# Minibinder substitutions against a Nostocales acyl-CoA thioesterase

The target is an acyl-CoA thioesterase from Nostocales, or possibly one domain of it.

Target sequence: MKKICLDLEIYTYQIDFVGHVNNSVYQQWMEIGRTKLLEAVGMPIHAIAERGFVPILVQTNITYKNPLYLGDRVRLDLWLSELRAASAILDFRFFNGDNTLVAEAQQKGLFIDRETKRPRRLQTEERELFSPYVVSEFSANSNRETARV

Starting binder sequence: LSKLTPEEIAELFVEQTTEYFKQGGQDNIEITPTVDEDGDITVTVTFLPYTEMVREVLPEDDEEYKEIMNN

Backbone model:
């Protein structure tokens, strides 16, 4: 199973009056992650509509465990925890430079027909493109296999 | 700076999240904050127009329909 891994930067305009990374920034980072996933599966967001469908967000939740501050490094990991006929669930994990989990999130998406705006089932070949990023187990622990030497 | 309670921080998170989606033109949303026993804050956003689309094209006994509408 594969996941998208991003190294993200924190800038001064992203800090709120409390001194933490503004929560809207997490939403932006998740959108970047979704964009990168689509690119990785060969369905870049600028070209998906030409296939006749558009992914839309139905629900997003995020749980904040530790704040992020200016100067912190940020890593975002994401993958598909479920892929159904017309819908998907994405899991997200945010880490700081100390590898501490600072936030976790889940997003539920729906694939809709571009013209009718109704849910549209993925074709077999489309599902196969996503399948490397889908986990079948409850645990979101990515097993990055290390070659045994 | 005085430390904010988890509930006060949750209110701030809701305000920041509302502003983000509002700037993106998303006005028909529901935002629900929760605070657990450890003080961890969860913010959930539901995009209300899209749940109605699901009802129109998937039968109510469909497992995918139930998942979309109930989770």
């Amino acid at each position: 199973m594969k996941k998208i891994c991003l190294d993200l930067e924190i800038y001064t305009y992203q800090i709120d009056f409390v001194g933490h990374v503004n929560n809207s920034v997490y939403q932006q980072w998740m959108e970047i992650g979704r964009t990168k996933l689509l690119e990785a599966v060969g369905m870049p967001i600028h070209a998906i509509a030409e296939r006749g469908f558009v992914p839309i967000l139905v629900q997003t939740n995020i749980t904040y465990k530790n704040p992020l501050y200016l100067g912190d490094r940020v890593r975002l990991d994401l993958w598909l925890s479920e892929l159904r006929a017309a819908s998907a669930i994405l899991d997200f994990r945010f880490f700081n430079g100390d590898n501490t989990l600072v936030a976790e999130a889940q997003q539920k998406g729906l694939f809709i027909d571009r013209e009718t705006k109704r849910p549209r089932r993925l074709q077999t070949e489309e599902r196969e493109l996503f399948s490397p990023y889908v986990v079948s187990e409850f645990s979101a622990n990515s097993n990055r296999e290390t070659a045994r030497v | 700076l005085s430390k904010l309670t988890p509930e006060e921080i949750a209110e701030l998170f809701v305000e920041q999240t509302t502003e983000y989606f509002k700037q993106g033109g998303q006005d028909n949303i529901e935002i629900t904050p929760t605070v657990d026993e450890d003080g961890d804050i969860t913010v959930t956003v539901t995009f209300l127009p899209y749940t109605e689309m699901v009802r129109e094209v998937l039968p109510e006994d469909d497992e995918e329909y139930k998942e979309i509408m109930n989770n």

All structures and outcomes described here are predictions from a structural model, plausible but not verified by measurement.

1. E67D, made on the starting binder as the first template, is computed to be neutral. In the binder's third helix, E67 lies close to the like charge of target E82. The shorter aspartate draws back from it but finds no lasting partner on the target, which suggests that easing this repulsion is not enough by itself. The template is unchanged.

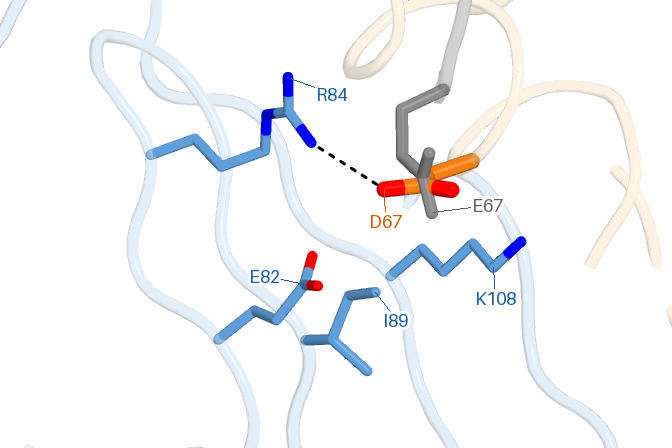
E67D near target E82, R84, I89 and K108, with the old side chain in gray, the new one in orange and target residues in blue. In every panel, a dashed line is a polar contact in that particular model; the text counts only contacts that most of the models share.

2. E67M is computed to be favorable. Where glutamate faces the negative charge of target E82, methionine settles against target R84, S87, A88 and I89, and its backbone hydrogen-bonds to target K108. Other contacts shift too: binder L58 reaches target P119, while binder E56 loses its salt bridge to target R118. Since aspartate also escapes the repulsion without benefit, the gain probably comes from a flexible, nonpolar side chain filling this patch. This mutant becomes the template.

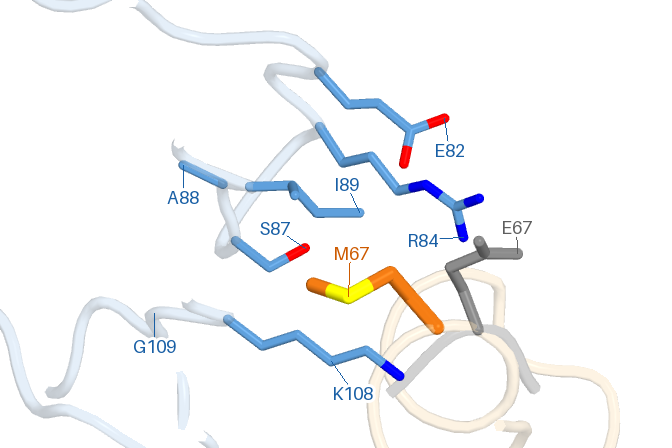
E67M among target E82, R84, S87, A88, I89 and K108.

3. Y50F makes no appreciable difference to the prediction. Y50, in the binder's second helix, rests against target I56, and phenylalanine keeps that contact while adding target V58. The tyrosine hydroxyl seems dispensable beside these aliphatic residues, but removing it brings no advantage, so Y50 stays.

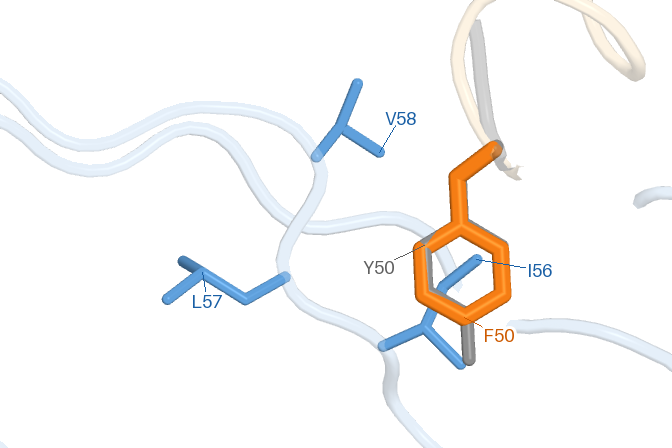
Y50F beside target I56, L57 and V58.

4. For I68M, the computed effect is neutral. Isoleucine in the binder's third helix contacts target V58, and the longer methionine also extends to target K108 and G109. However, the hydrogen bonds from binder T46 to target Q59 and from the binder's E63 backbone to target R84 disappear, perhaps offsetting the wider contact. The template keeps I68.

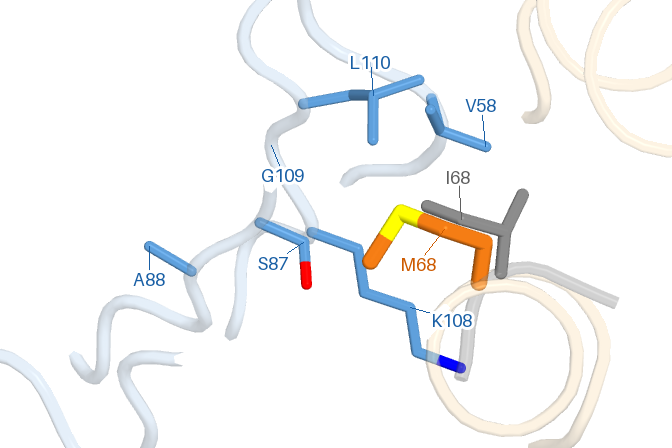
I68M with target V58, K108, G109 and L110.

5. V43W is computed to be on a par with the template. Position 43 lies in the binder's second strand and pairs with target I62 through backbone hydrogen bonding, whichever side chain is present. Tryptophan adds contact with target Y64, but binder I41 loses its own contact with that ring. The extra bulk appears to redistribute the packing without improving it, and is not carried forward.

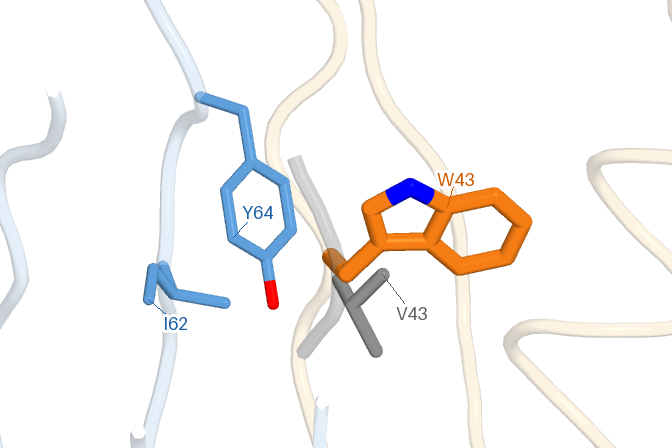
V43W next to target I62 and Y64.

6. L1W leaves the computed outcome essentially unchanged. The leucine at the binder's N-terminus has no persistent contact with the target in this template, and tryptophan only grazes target H20. A large ring probably buries little surface at the end of this loop. L1 is retained.

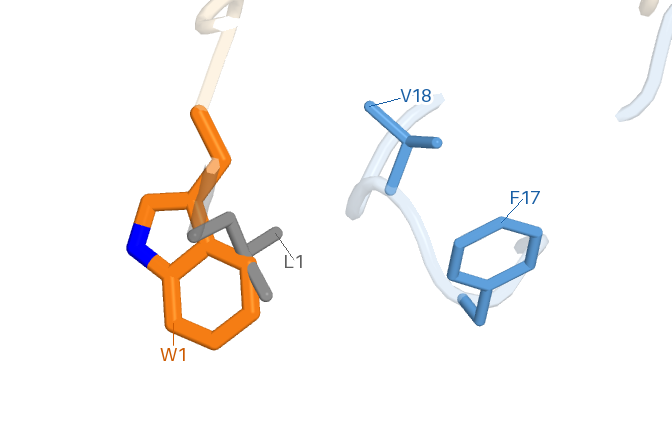
L1W near target F17 and V18, with the old binder superimposed on the new pose.

7. T46N is computed to be neither favorable nor unfavorable. Threonine in the binder's second strand hydrogen-bonds to target Q59, and asparagine does the same. Both small polar side chains can donate or accept a hydrogen bond, so either plausibly suits the glutamine amide. T46 remains.

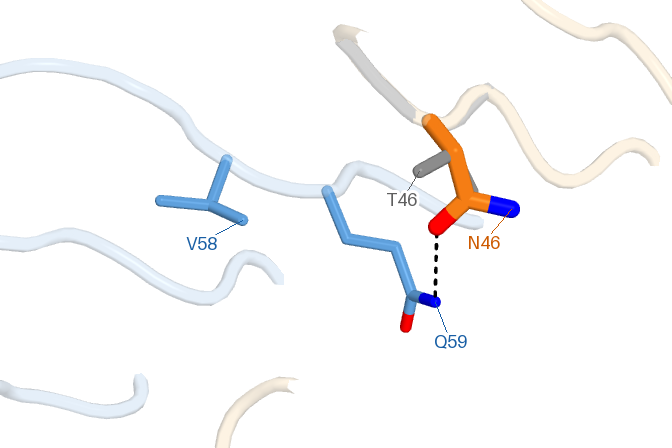
T46N alongside target V58 and Q59.

8. The T17S mutant is predicted to match the template. In the binder's first helix, both threonine and serine hydrogen-bond to target N23. Serine preserves the hydroxyl and drops only a methyl group, which apparently contributes little here. The substitution is not adopted.

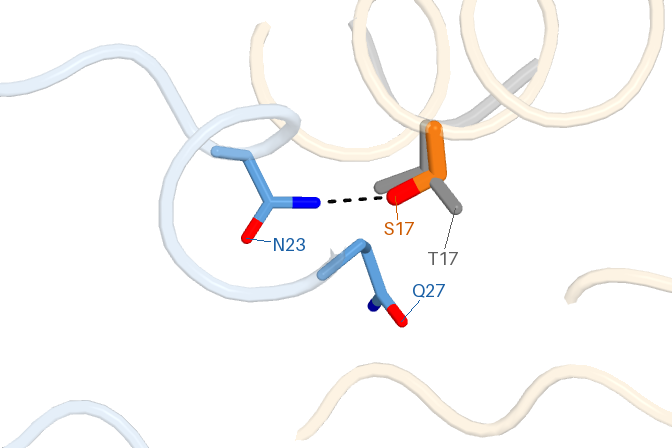
T17S with target N23 and Q27.

9. F13H has a neutral computed effect. F13, in the binder's first helix, lies against target N23 and Y64, and histidine keeps both contacts, although the hydrogen bond from its backbone to target N23 is lost. The site seems to accept a smaller, more polar ring about as readily as a phenyl group. F13 stays.

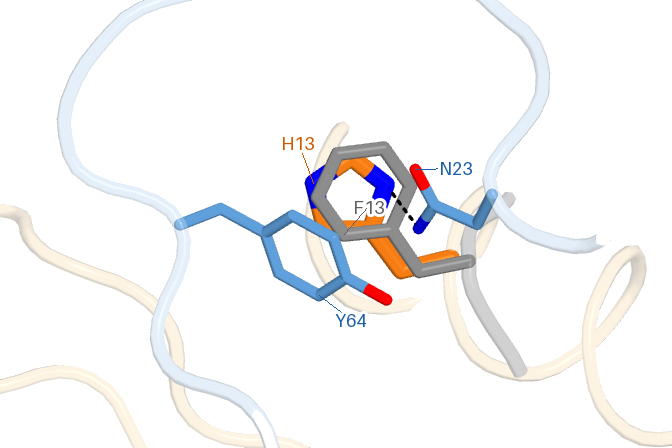
F13H beside target N23 and Y64.

10. With L1V, the prediction stays about level. Neither leucine nor the shorter, branched valine holds a stable contact with the target from the binder's first position. Binder I68 picks up a contact with target L110 elsewhere, without evident benefit, and the template is kept.

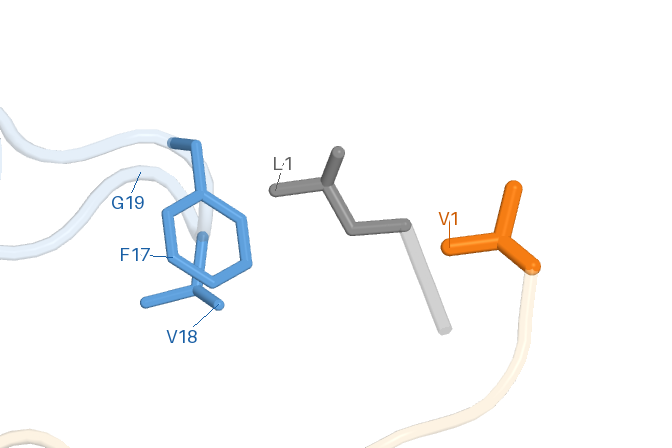
L1V near target F17, V18 and G19.

11. L4I is computed to be neutral. L4, in the binder's N-terminal loop, just brushes target V18, while isoleucine has no consistent partner. The original contact is probably too marginal for its loss to matter. L4 is retained.

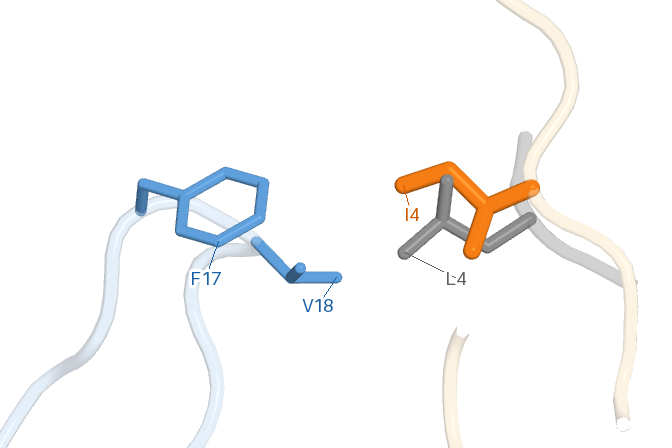
L4I with target F17 and V18.

12. L1M brings no computed change of note. Methionine, like the leucine it replaces, forms no lasting contact with the target. Together with the tryptophan and valine mutants, this suggests that the choice of nonpolar residue at binder position 1 matters little. The template stays as it is.

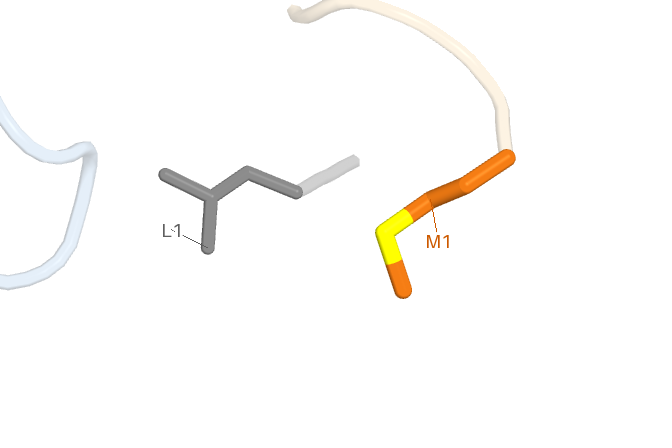
L1M with the old binder superimposed on the new pose and no target residue near enough to draw.

13. F47V comes out as neutral in the model. F47, in the binder's second strand, contacts target L57 and V58 and pairs with the backbone of the latter. Valine keeps both the pairing and the packing with target V58 but no longer reaches L57. This tolerance suggests that the full aromatic ring is not needed while the strands stay paired. F47 is kept.

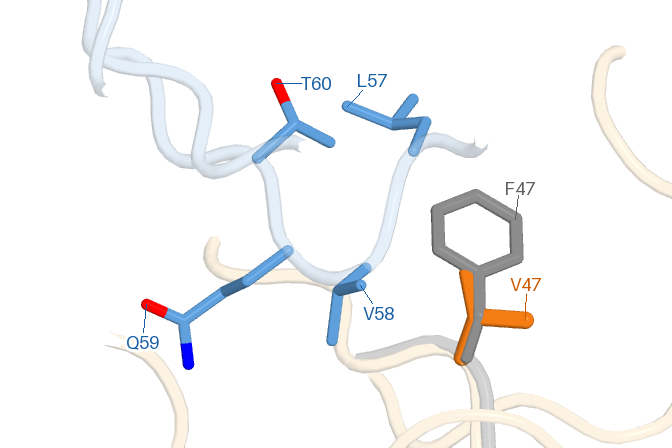
F47V along target L57, V58, Q59 and T60.

14. E63Q is computed to be equivalent to the template. This residue in the binder's third helix hydrogen-bonds to target R84 through its backbone, and glutamine preserves the bond. A main-chain interaction does not require a charged side chain, which may explain why neutralizing it has so little effect even near an arginine. E63 remains.

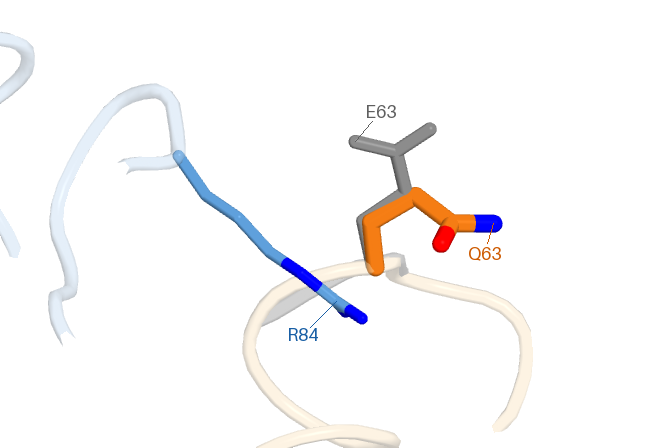
E63Q next to target R84.

15. The E64D substitution is computed to be favorable. E64, in the binder's third helix, hydrogen-bonds to the backbone of target A85, A86 and S87 and to the S87 side chain. Aspartate retains these bonds and broadens the close packing from target A86 alone to A85 and S87 as well, while binder I68 also comes against target S87. The shorter side chain probably lets the helix sit more snugly as the carboxylate continues to accept hydrogen bonds. This mutant, which also carries M67, becomes the template.

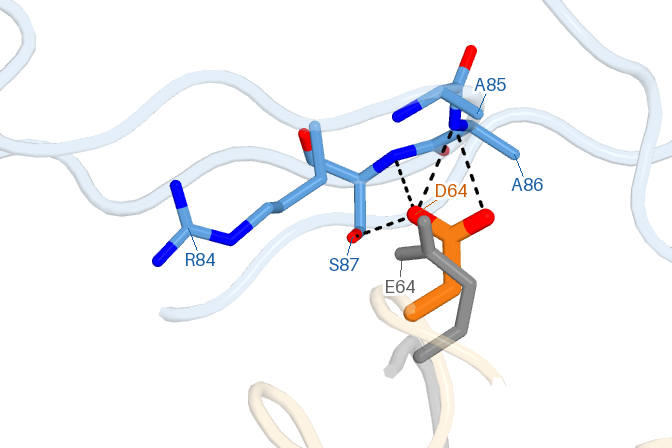
E64D with target R84, A85, A86 and S87.

16. For Q16R, the computed effect is favorable. Glutamine in the binder's first helix hydrogen-bonds to target D16 and to the backbone of target N23. Arginine gives up that backbone bond and keeps the packing with target N22 and N23, but now lies against target D16 and forms a salt bridge with it. With no contacts changing elsewhere, this pairing of opposite charges is the likely source of the gain. R16 joins D64 and M67 in the template.

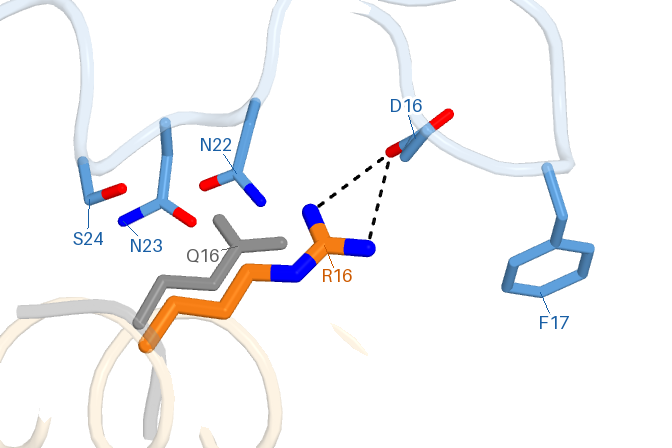
Q16R among target D16, F17, N22, N23 and S24.

17. V43M is computed to be neutral. Methionine preserves the binder strand's backbone bond to target I62 and, like tryptophan, reaches target Y64. Binder T44 trades packing for a hydrogen bond with target N61, and binder Y20 loses its hydrogen bond to target E31. Added contact with target Y64 again seems to yield no net gain, so V43 stays.

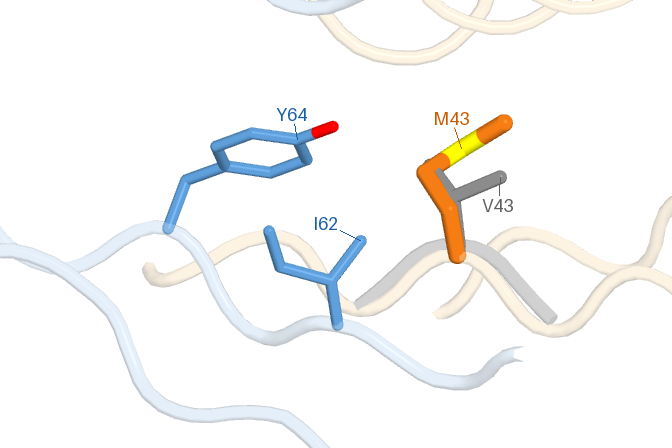
V43M beside target I62 and Y64.

18. V57F leaves the prediction much as it is. Valine in the binder's second helix already touches target R118 and P119, and phenylalanine meets the same residues. New contacts appear elsewhere, including binder M53 with target I112 and a salt bridge from binder D62 to target R121. The contacts do not explain why these additions bring no benefit. V57 is retained.

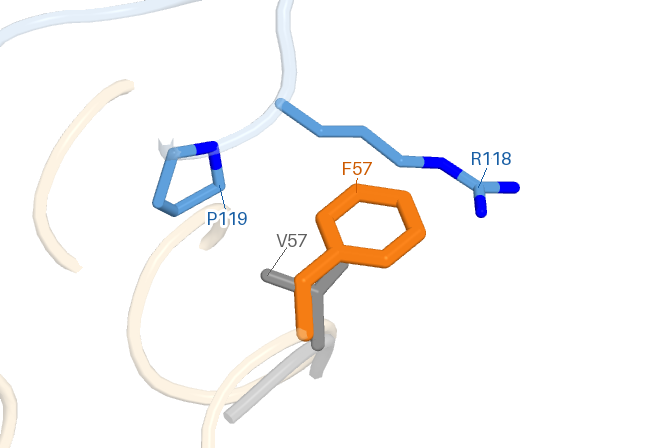
V57F with target R118 and P119.

The best design of the series is mutant 16, which carries Q16R, E64D and E67M. It is computed to be far more favorable than the starting binder, and its interface is predicted with confidence.

Final binder sequence: LSKLTPEEIAELFVERTTEYFKQGGQDNIEITPTVDEDGDITVTVTFLPYTEMVREVLPEDDEDYKMIMNN

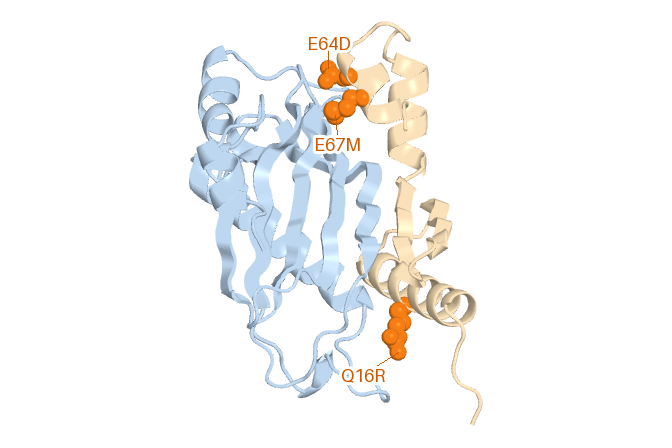
The whole final complex, with the target in pale blue, the binder in pale orange and the side chains changed by Q16R, E64D and E67M as orange spheres.

The predictions favor a binder built around strand pairing, in which binder I41, V43, V45 and F47 bond backbone to backbone with target Y64, I62, T60 and V58, respectively. Valine suffices at binder positions 43 and 47. Small polar side chains at binder 42 and 46 hydrogen-bond to target T63 and Q59, and binder D40 forms a salt bridge with target K65, though positions 40 and 42 are not varied here.

In the binder's first helix, the predictions favor arginine at 16, opposite target D16. They accept either phenylalanine or histidine at 13 and either threonine or serine at 17, while the untested binder Y20 and F21 supply aromatic contacts around target Q27. The second helix offers an aromatic ring at 50 to target I56 and V58, and nonpolar side chains at 53 and 57 to target P119. In the third helix, the preferred residues are a short carboxylate at 64, facing the backbone of target A85 to S87, and methionine at 67, against target A88 and I89.

The main thing to avoid is an acidic residue at binder 67, near target E82, where neither glutamate nor aspartate fills the patch that methionine occupies. The predictions also give no reason to add bulk at binder 43 or 57, or to exchange nonpolar residues in the loosely engaged N-terminal loop.